Changing a helical minibinder against the 10 kDa chaperonin

A lone methionine, set in a short helical turn among strands and charged loops, marked the binding site on the 10 kDa chaperonin. Facing it was a minibinder of 71 residues. All structures and binding effects described here were computed, and none was measured.

Target sequence: MFKPVNRHILIDVNRNEEDGVSSIILPEDYKPQQQKHSVVKVLNKSEDVKFDVLVGSKIVVDSSMIEEIVINNTIYNIILENYVVGVL

Starting binder: MEEEINYLRRRLIRALARAKDPDLRQLIGWKLQFLYRLRNGELDLDEEFIMHRFRFIYGFIEAAERMVANQ

Backbone model:
């Protein structure tokens, strides 16, 4: 399937609490209210990731550093290893 | 750099205002969080890394706008 390279980790993101903002048009100075860190599940990892982590395990990441890669209408979530702050 | 940040934020905010799918709203919110931190100097990233991230954000925005149009 998708195999990350260059120290990337493919993750399955958990749903955080929905923000309190409805579908109303928001101002340009919108300040995000989401949690800074998220617990996510490792789906796959690059072979050059330097810390020990198992596929299927959960990690704590800096949520704003998650990247979305769109391929053939599929959204993949990946993160560089240096934005992982913990292994559960 | 600031002009591009503001442009990306405007498109994401517009998509967020229309998005009903909570998973999509979460992803948009995380991209807005990244851009907010970047604009406020909270991230120590080199310009090449930032430009790379912007290219992925552009691709994500196009997908998000399509998803919103089809919901």
């Amino acid at each position: 399937m998708f195999k990350p390279v260059n120290r990337h980790i493919l993750i399955d993101v958990n749903r955080n609490e929905e923000d309190g903002v409805s579908s109303i048009i928001l101002p340009e100075d919108y300040k995000p209210q989401q949690q800074k860190h998220s617990v996510v599940k490792v789906l796959n990892k690059s072979e050059d990731v330097k810390f020990d982590v198992l596929v299927g395990s959960k990690i704590v990441v800096d949520s704003s550093m998650i990247e979305e890669i769109v391929i053939n209408n599929t959204i993949y979530n990946i993160i560089l290893e240096n934005y992982v702050v913990g292994v559960l | 750099m600031e002009e591009e940040i503001n442009y990306l934020r405007r498109r994401l905010i517009r998509a967020l205002a229309r998005a009903k799918d909570p998973d999509l709203r979460q992803l948009i919110g995380w991209k807005l969080q990244f851009l907010y931190r970047l604009r406020n100097g909270e991230l120590d990233l080199d310009e090449e890394f930032i430009m790379h991230r912007f290219r992925f954000i552009y691709g994500f925005i196009e997908a998000a706008e399509r998803m919103v149009a089809n919901q």

Each round was compared with the incumbent, the best design up to that point, beginning with the starting binder. Changes always refer to the binder, and the chaperonin's residues are labelled as target residues.

Round 1 combined p.Arg25Tyr in helix 2 with p.Phe49Lys and p.Arg53Lys in helix 3. Arg25 had formed a salt bridge with target Asp19 and a hydrogen bond to the target Val21 backbone. Phe49 had rested on target Met65 and Leu80, while Arg53 held the Met65 backbone and paired with target Glu67. Put simply, the binder was predicted to stick much less tightly. Tyr25 and Lys49 found no steady partners, and Lys53 only leaned on target Glu67. Losing salt bridges and nonpolar cover together probably explained the decline.

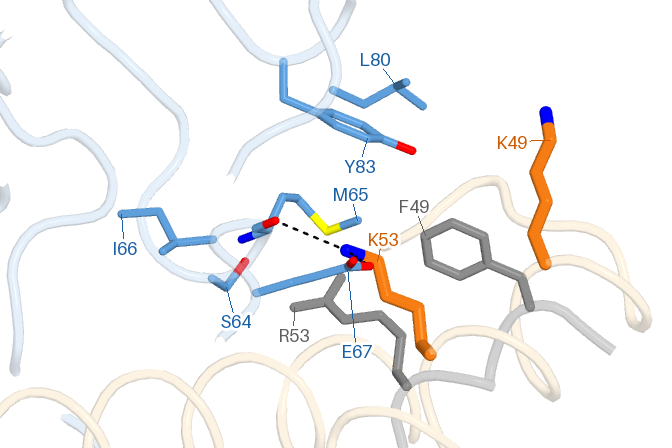
The changes p.Arg53Lys and p.Phe49Lys near target Met65, Glu67 and Leu80, with old side chains gray, new ones orange and target residues blue. Dashes in these pictures mark polar contacts in a single prediction; a bond that most other predictions lack is treated as absent in the text.

Round 2 made p.Ala17Tyr in helix 1, where alanine had grazed the target loop from Ser22 to Leu26. The predicted effect on binding was neutral, and the incumbent stayed. The ring reached target Ile25, but Arg25 lost its hydrogen bond to target Val21, perhaps offsetting the gain.

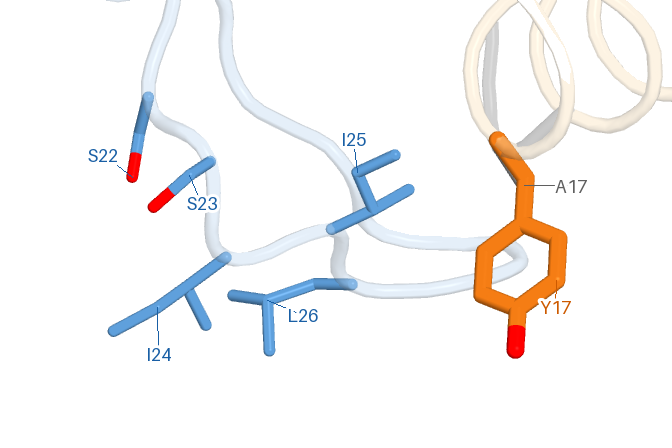
The change p.Ala17Tyr beside target Ser22 through Leu26.

Round 3 applied p.Arg25Glu, p.Tyr36Arg and p.Arg37Leu along helix 2. The arginines had paired with target Asp19 and Asp62 respectively, and Tyr36 had lain against target Lys31 and Pro32. The computed consequence was greatly weakened binding. No reliable placement emerged. The set removed salt bridges and could have put like charges together, glutamate by target Asp19 and arginine by target Lys31.

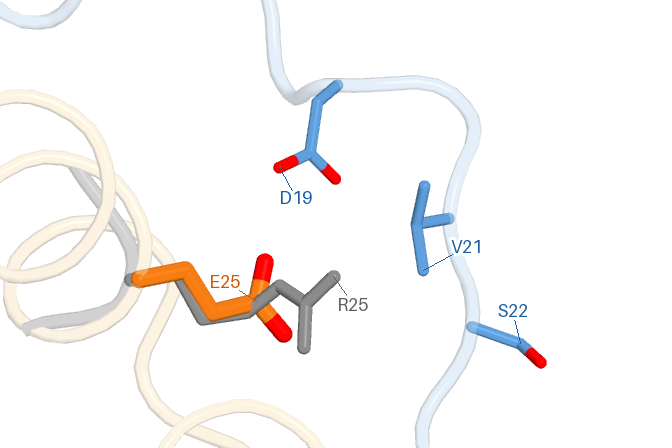
The change p.Arg25Glu, laid onto the earlier design's pose, near target Asp19, Val21 and Ser22.

Round 4 introduced p.Ile13Glu and p.Ala17Lys in helix 1 and p.Trp30Arg in helix 2. Ile13 had touched target Leu26 and Tyr30, with Ala17 skimming the same loop. Trp30 had nestled among target Val13, Gln34, Ser63 and Ile66. With these changes applied, predicted binding was sharply reduced. The complex could not be modelled with confidence, plausibly because charged groups are costly to bury against nonpolar surfaces.

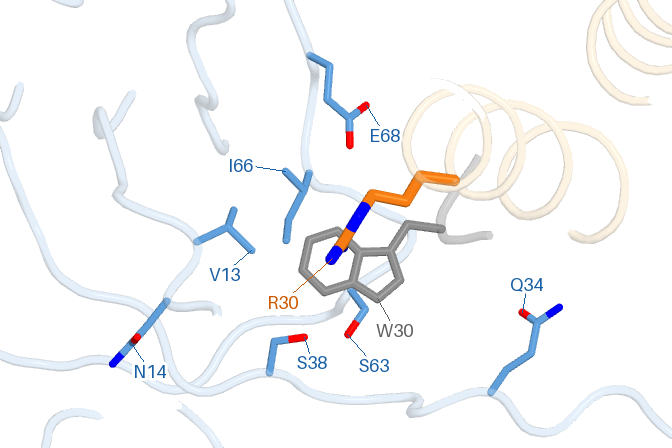
The change p.Trp30Arg among target Val13, Gln34, Ser63 and Ile66.

Round 5 made p.Gln26Ser, p.Gly29Ser and p.Trp30Ile, all in helix 2. Gln26 had hydrogen-bonded to the backbone of target Asn14 and Asn16, Gly29 had sat lightly by target Pro32 and Gln34, and Trp30 had spanned target Val13 and Ile66. In models of the complex, the variant bound far less favorably than the incumbent. Its position was uncertain. Shortening both Gln26 and Trp30 may have left the middle of the interface underfilled.

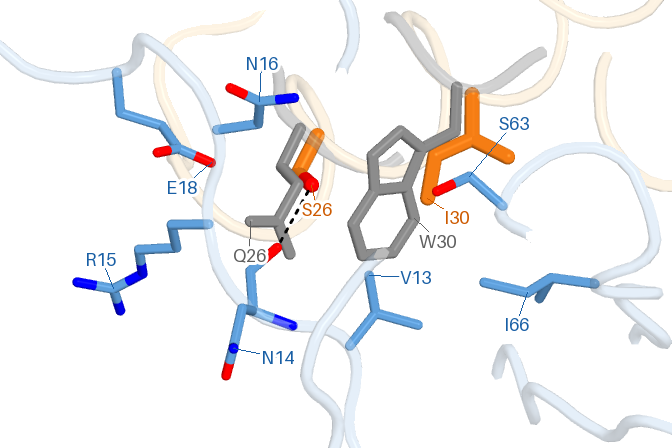
The changes p.Trp30Ile and p.Gln26Ser near target Val13, Asn14, Asn16 and Ile66.

Round 6 joined p.Leu43Glu, in a binder loop, to p.Phe49Leu and p.Arg53Lys. All three original residues had bordered target Met65, Leu43 only faintly. Put simply, this binder was expected to stick far less tightly. No convincing pose was found. As in round 1, the ring at position 49 and the arginine at 53 went together, so their separate worth remained unknown.

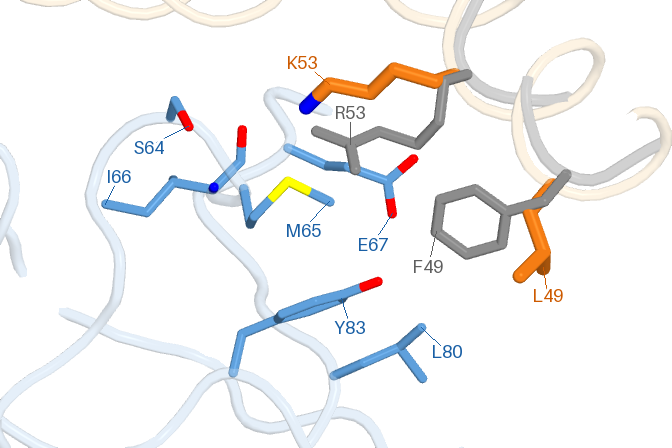
The changes p.Arg53Lys and p.Phe49Leu, laid onto the earlier design's pose, around target Met65, Glu67 and Leu80.

Round 7 tried p.Leu27Glu in helix 2 with p.Phe49Gln and p.Arg66Gly in helix 3. Leu27 had pressed on target Glu68 and Ile75, Phe49 had covered target Met65 and Leu80, and Arg66 had hydrogen-bonded to target Asn73. The computed effect was strongly negative. The binder had no dependable pose. A carboxylate beside target Glu68, lost nonpolar contact and a helix-loosening glycine were all possible causes.

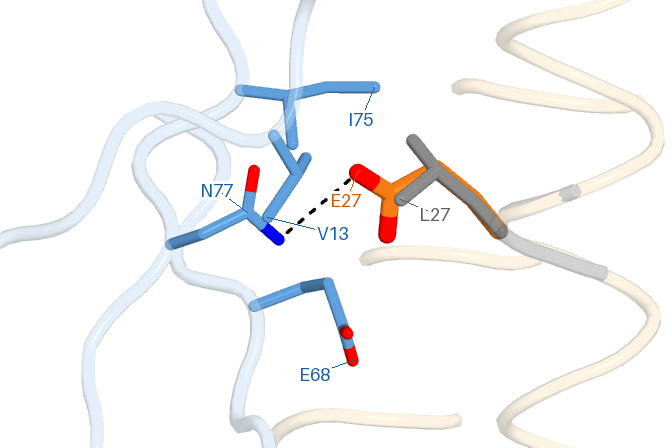
The change p.Leu27Glu near target Val13, Glu68, Ile75 and Asn77.

Round 8 brought p.Arg18Met in helix 1 together with p.Arg25Met and p.Gln33Lys in helix 2. Arg18 had brushed target Ser23, Arg25 had paired with target Asp19, and Gln33 had touched target Pro32 and Ser64 while bonding to the target Gln34 backbone. The predicted consequence was much weaker binding. The model settled on no clear arrangement. Methionine could not form the salt bridge, and lysine may have fitted glutamine's polar niche poorly.

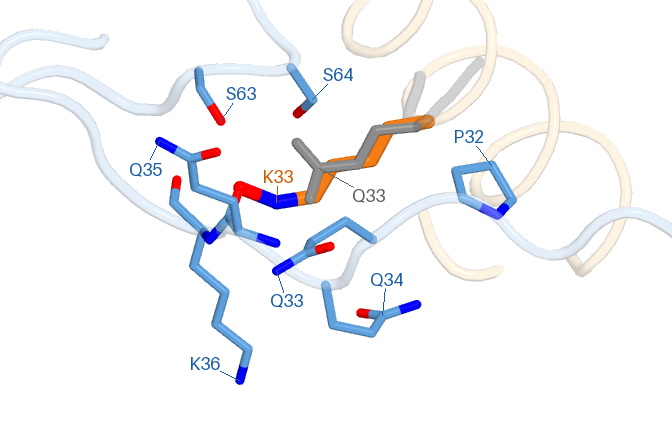
The change p.Gln33Lys beside target Pro32, Gln34 and Ser64.

Round 9 combined p.Gln26Gly, p.Leu27Phe and, in helix 3, p.Phe56Met. Gln26 had held the target loop from Asn14 to Asn16, Leu27 had met target Glu68 and Ile75, and Phe56 had lain on target Glu67 and Ile69. With these applied, modelled binding was greatly reduced. Phe27 additionally reached target Val13 and Asn77, but Gly26 gave up the loop and Met56 kept only target Ile69. The added contacts apparently could not offset those losses or glycine's cost to the helix.

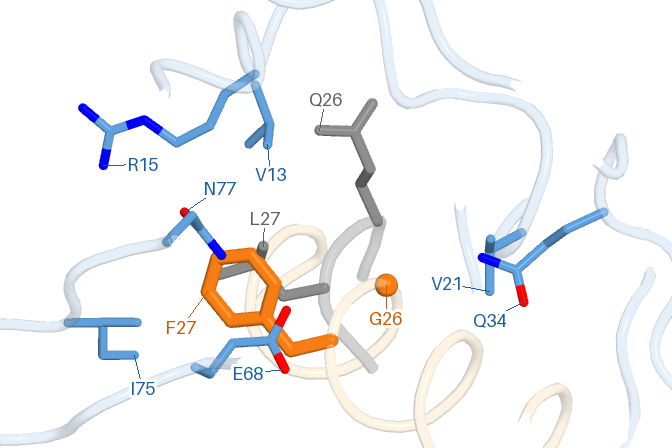
The changes p.Leu27Phe and p.Gln26Gly near target Val13, Arg15, Glu68 and Ile75.

Round 10 made p.Ala17Lys, p.Gln26Leu and p.Arg66Glu. Ala17 had made little contact, whereas Gln26 had bonded to target Asn14 and Asn16, and Arg66 to target Asn73. In the modelled complex, the variant bound far less favorably than the incumbent. It could not be placed reliably. Leucine's side chain forms no hydrogen bonds, and the charge reversal may have suited this acidic site badly.

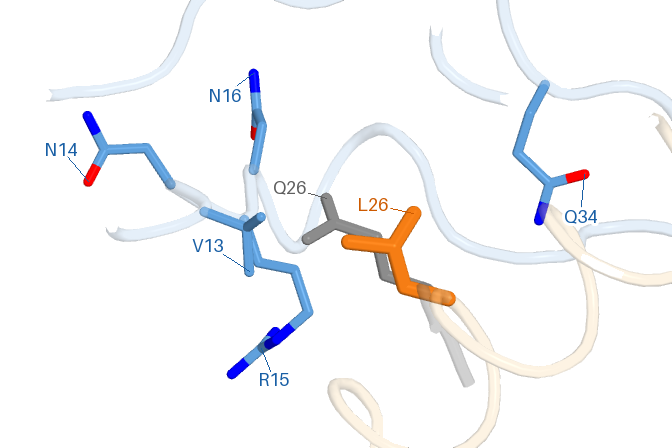
The change p.Gln26Leu beside target Asn14, Arg15 and Asn16.

Round 11 tested p.Leu16Ala, where the helix 1 leucine had rested on target Leu26 and Tyr30. Put simply, the binder was predicted to stick about as before, and the incumbent was kept. Alanine made no lasting contact, suggesting that the leucine's packing contributed little by itself.

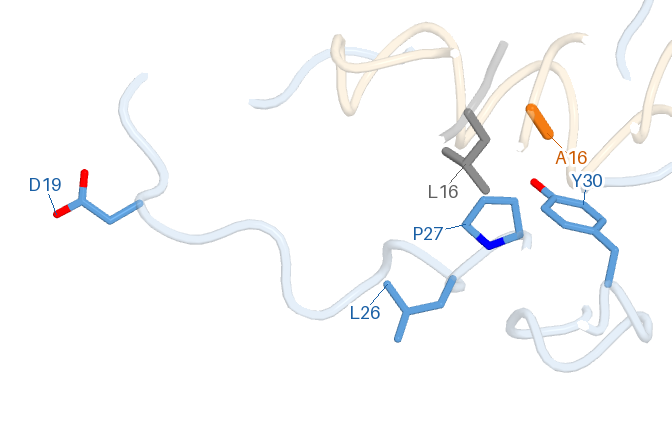
The change p.Leu16Ala near target Leu26, Pro27 and Tyr30.

Round 12 tested p.Phe56Tyr, at the ring lying on target Glu67 and Ile69. The predicted effect was neutral, so the change was not retained. Tyrosine kept both partners, and its hydroxyl seemed to add nothing.

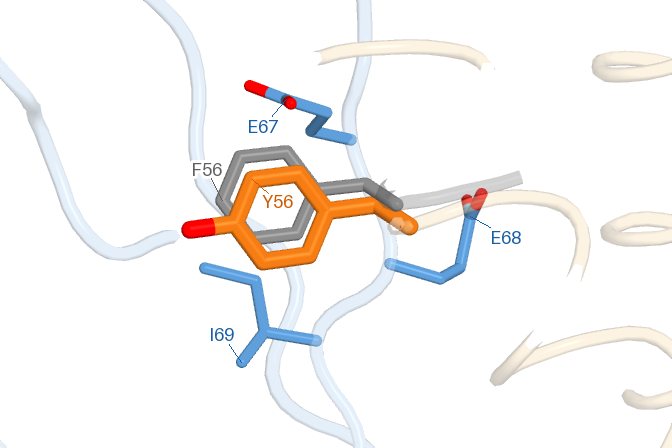
The change p.Phe56Tyr over target Glu67, Glu68 and Ile69.

Round 13 combined p.Asp23Ser and p.Leu27Met in helix 2 with p.Gly59Asn in helix 3. Asp23 had formed a salt bridge with target Arg15, Leu27 had touched target Glu68 and Ile75, and Gly59 had grazed target Val70. The computed consequence was strengthened binding, and this variant became the incumbent. Ser23 had no steady partner, Met27 kept leucine's contacts, and Asn59 still only grazed the target. The contacts did not explain the gain.

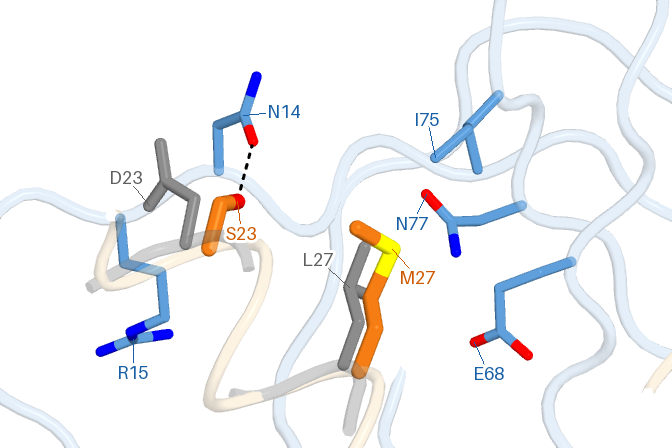
The changes p.Leu27Met and p.Asp23Ser near target Arg15, Glu68 and Ile75.

Round 14 made p.Phe56Arg. In the new incumbent, the ring had rested only on target Ile69. With this change applied, predicted binding was enhanced, and it was carried forward. Arginine lay along target Glu67 and Ile69 and formed a salt bridge with the glutamate. It probably combined the packing of a long side chain with a complementary charge, which phenylalanine, tyrosine and methionine lacked.

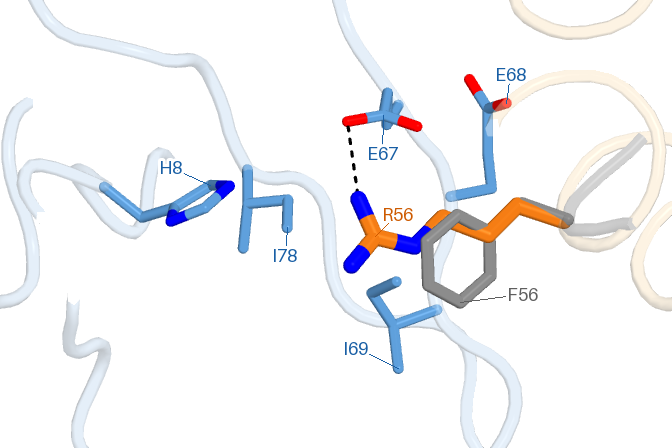
The change p.Phe56Arg beside target Glu67, Glu68 and Ile69.

Round 15 applied p.Gln26Tyr, p.Gly29Ala and p.Asn40Asp in helix 2. By then Gln26 only skimmed target Val13, Glu17 and Gln34, Gly29 was in faint contact with target Gln34, and Asn40 had no steady partner. In models of the complex, the variant bound more favorably than the incumbent, which it replaced. Tyr26 lay against target Arg15, Asp19 and Gln34, Ala29 met target Pro32 and Gln34, and Asp40 stayed free. Helix 1 also gained contact with target Leu26. Better filling of the interface was a likely reason, although no change was isolated.

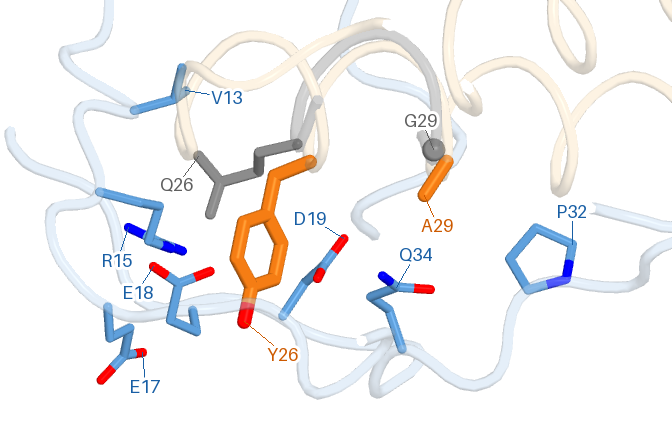
The changes p.Gln26Tyr and p.Gly29Ala among target Arg15, Asp19, Pro32 and Gln34.

Round 16 made p.Leu32Glu, p.Gln33Ile and p.Arg56His. In helix 2, Leu32 and Gln33 had flanked target Pro32, the glutamine also bonding to the target Gln34 backbone, while Arg56 in helix 3 had paired with target Glu67. Put simply, the binder was expected to stick much less tightly. No trustworthy pose resulted. Isoleucine lacked the hydrogen-bonding amide, glutamate was a poor match for proline, and the shorter, mostly neutral histidine was unlikely to preserve the salt bridge.

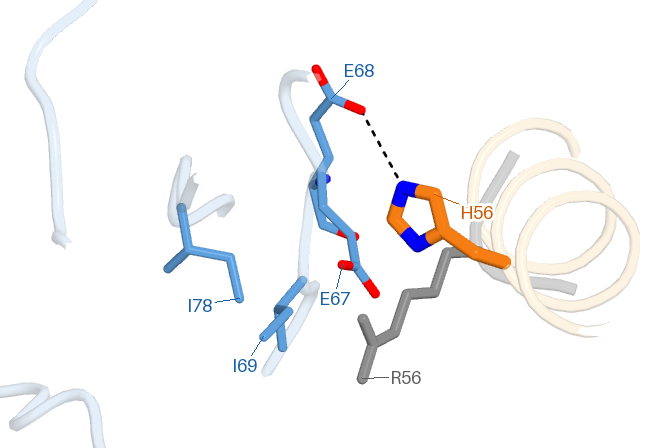
The change p.Arg56His near target Glu67, Glu68 and Ile69.

Round 17 tried p.Met27Tyr, p.Tyr36Phe and, late in helix 3, p.Met67Phe. Met27 had touched target Val13 and Glu68, and Met67 had brushed target Ile75. Tyr36 had lain along target Tyr30, Lys31 and Pro32, hydrogen-bonding to the Tyr30 backbone. The predicted effect was strongly negative. The binder's placement became uncertain. The missing hydroxyl may have mattered, as may crowding by a ring at position 27.

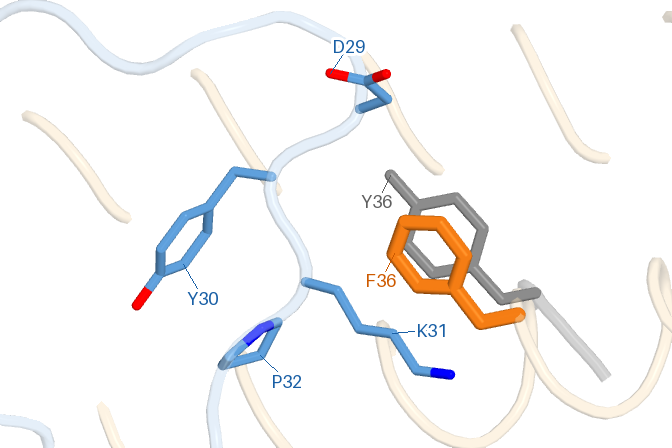
The change p.Tyr36Phe beside target Tyr30, Lys31 and Pro32.

Round 18 combined p.Pro22Thr, p.Tyr26Gln and p.Trp30Ser in helix 2. All three old residues had touched target Arg15, with Tyr26 also reaching target Asp19 and Gln34, and Trp30 target Val13, Ser63 and Ile66. The computed consequence was weakened binding, and the incumbent stood. Thr22 met target Glu18, Gln26 kept only target Arg15, and Ser30 bonded to target Gln34 and Ser63. These polar links probably could not replace the broad surfaces of the rings.

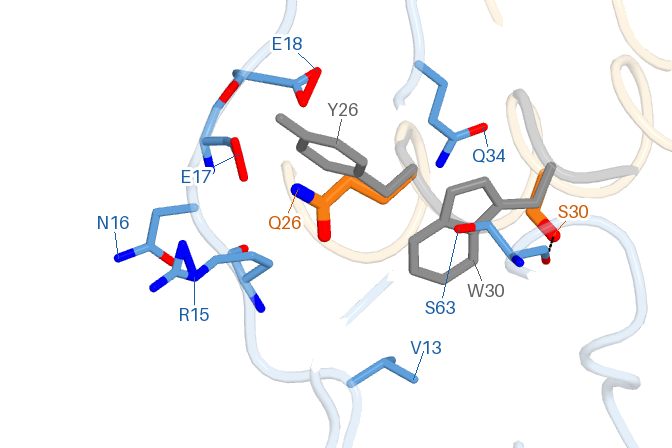
The changes p.Trp30Ser and p.Tyr26Gln near target Val13, Arg15, Gln34 and Ser63.

Round 19 made p.Arg25Tyr, p.Tyr36His and p.Arg39Lys in helix 2. Arg25 had held target Asp19 and Val21, Tyr36 had lain along target Tyr30 to Pro32, and Arg39 had sat near the like-charged target Lys31. With these applied, modelled binding was reduced, and the variant was dropped. Tyr25 made only glancing contact, His36 kept just target Lys31, and Lys39 had no steady partner. Any relief from repulsion was apparently outweighed by the lost salt bridge and hydrogen bonds.

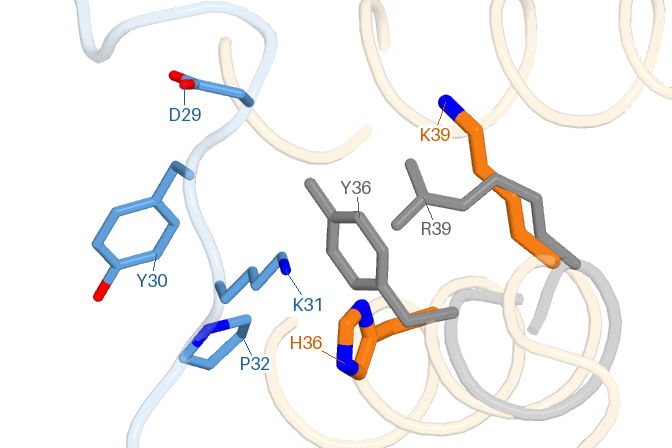
The changes p.Tyr36His and p.Arg39Lys near target Tyr30, Lys31 and Pro32.

The best design overall came from round 15 and carried p.Asp23Ser, p.Gln26Tyr, p.Leu27Met, p.Gly29Ala, p.Asn40Asp, p.Phe56Arg and p.Gly59Asn. It was predicted to bind far better than the starting binder, through a confidently modelled interface.

Final binder: MEEEINYLRRRLIRALARAKDPSLRYMIAWKLQFLYRLRDGELDLDEEFIMHRFRRIYNFIEAAERMVANQ

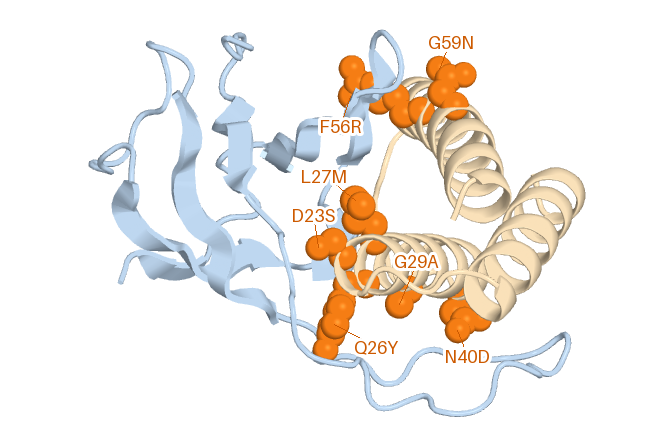
The whole final complex, with the target pale blue, the binder pale orange and side chains that differ from the start as orange spheres.

The predictions favored a well-filled helix 2 interface surrounded by positive charges facing the target's acids. The core had aromatic rings at binder positions 26 and 30, near target Arg15 and Val13, flexible methionine at 27 and small alanine at 29. Gln33 and Tyr36 supplied hydrogen bonds to the target backbone, while Phe34 and Phe49 covered target Met65 and Leu80. Arg25 paired with target Asp19, Arg37 with target Asp62, binder Lys31 with target Glu68, and Arg53 and Arg56 with target Glu67. Only Arg56 was shown to improve predicted binding on its own, so the case for the others rested on combined changes or on contacts alone. Positions 16 and 17 each tolerated a change in size. The predictions disfavored sets of changes that removed those arginines, shrank the central rings, gave up the backbone hydrogen bonds, or put charges against nonpolar patches or beside like charges.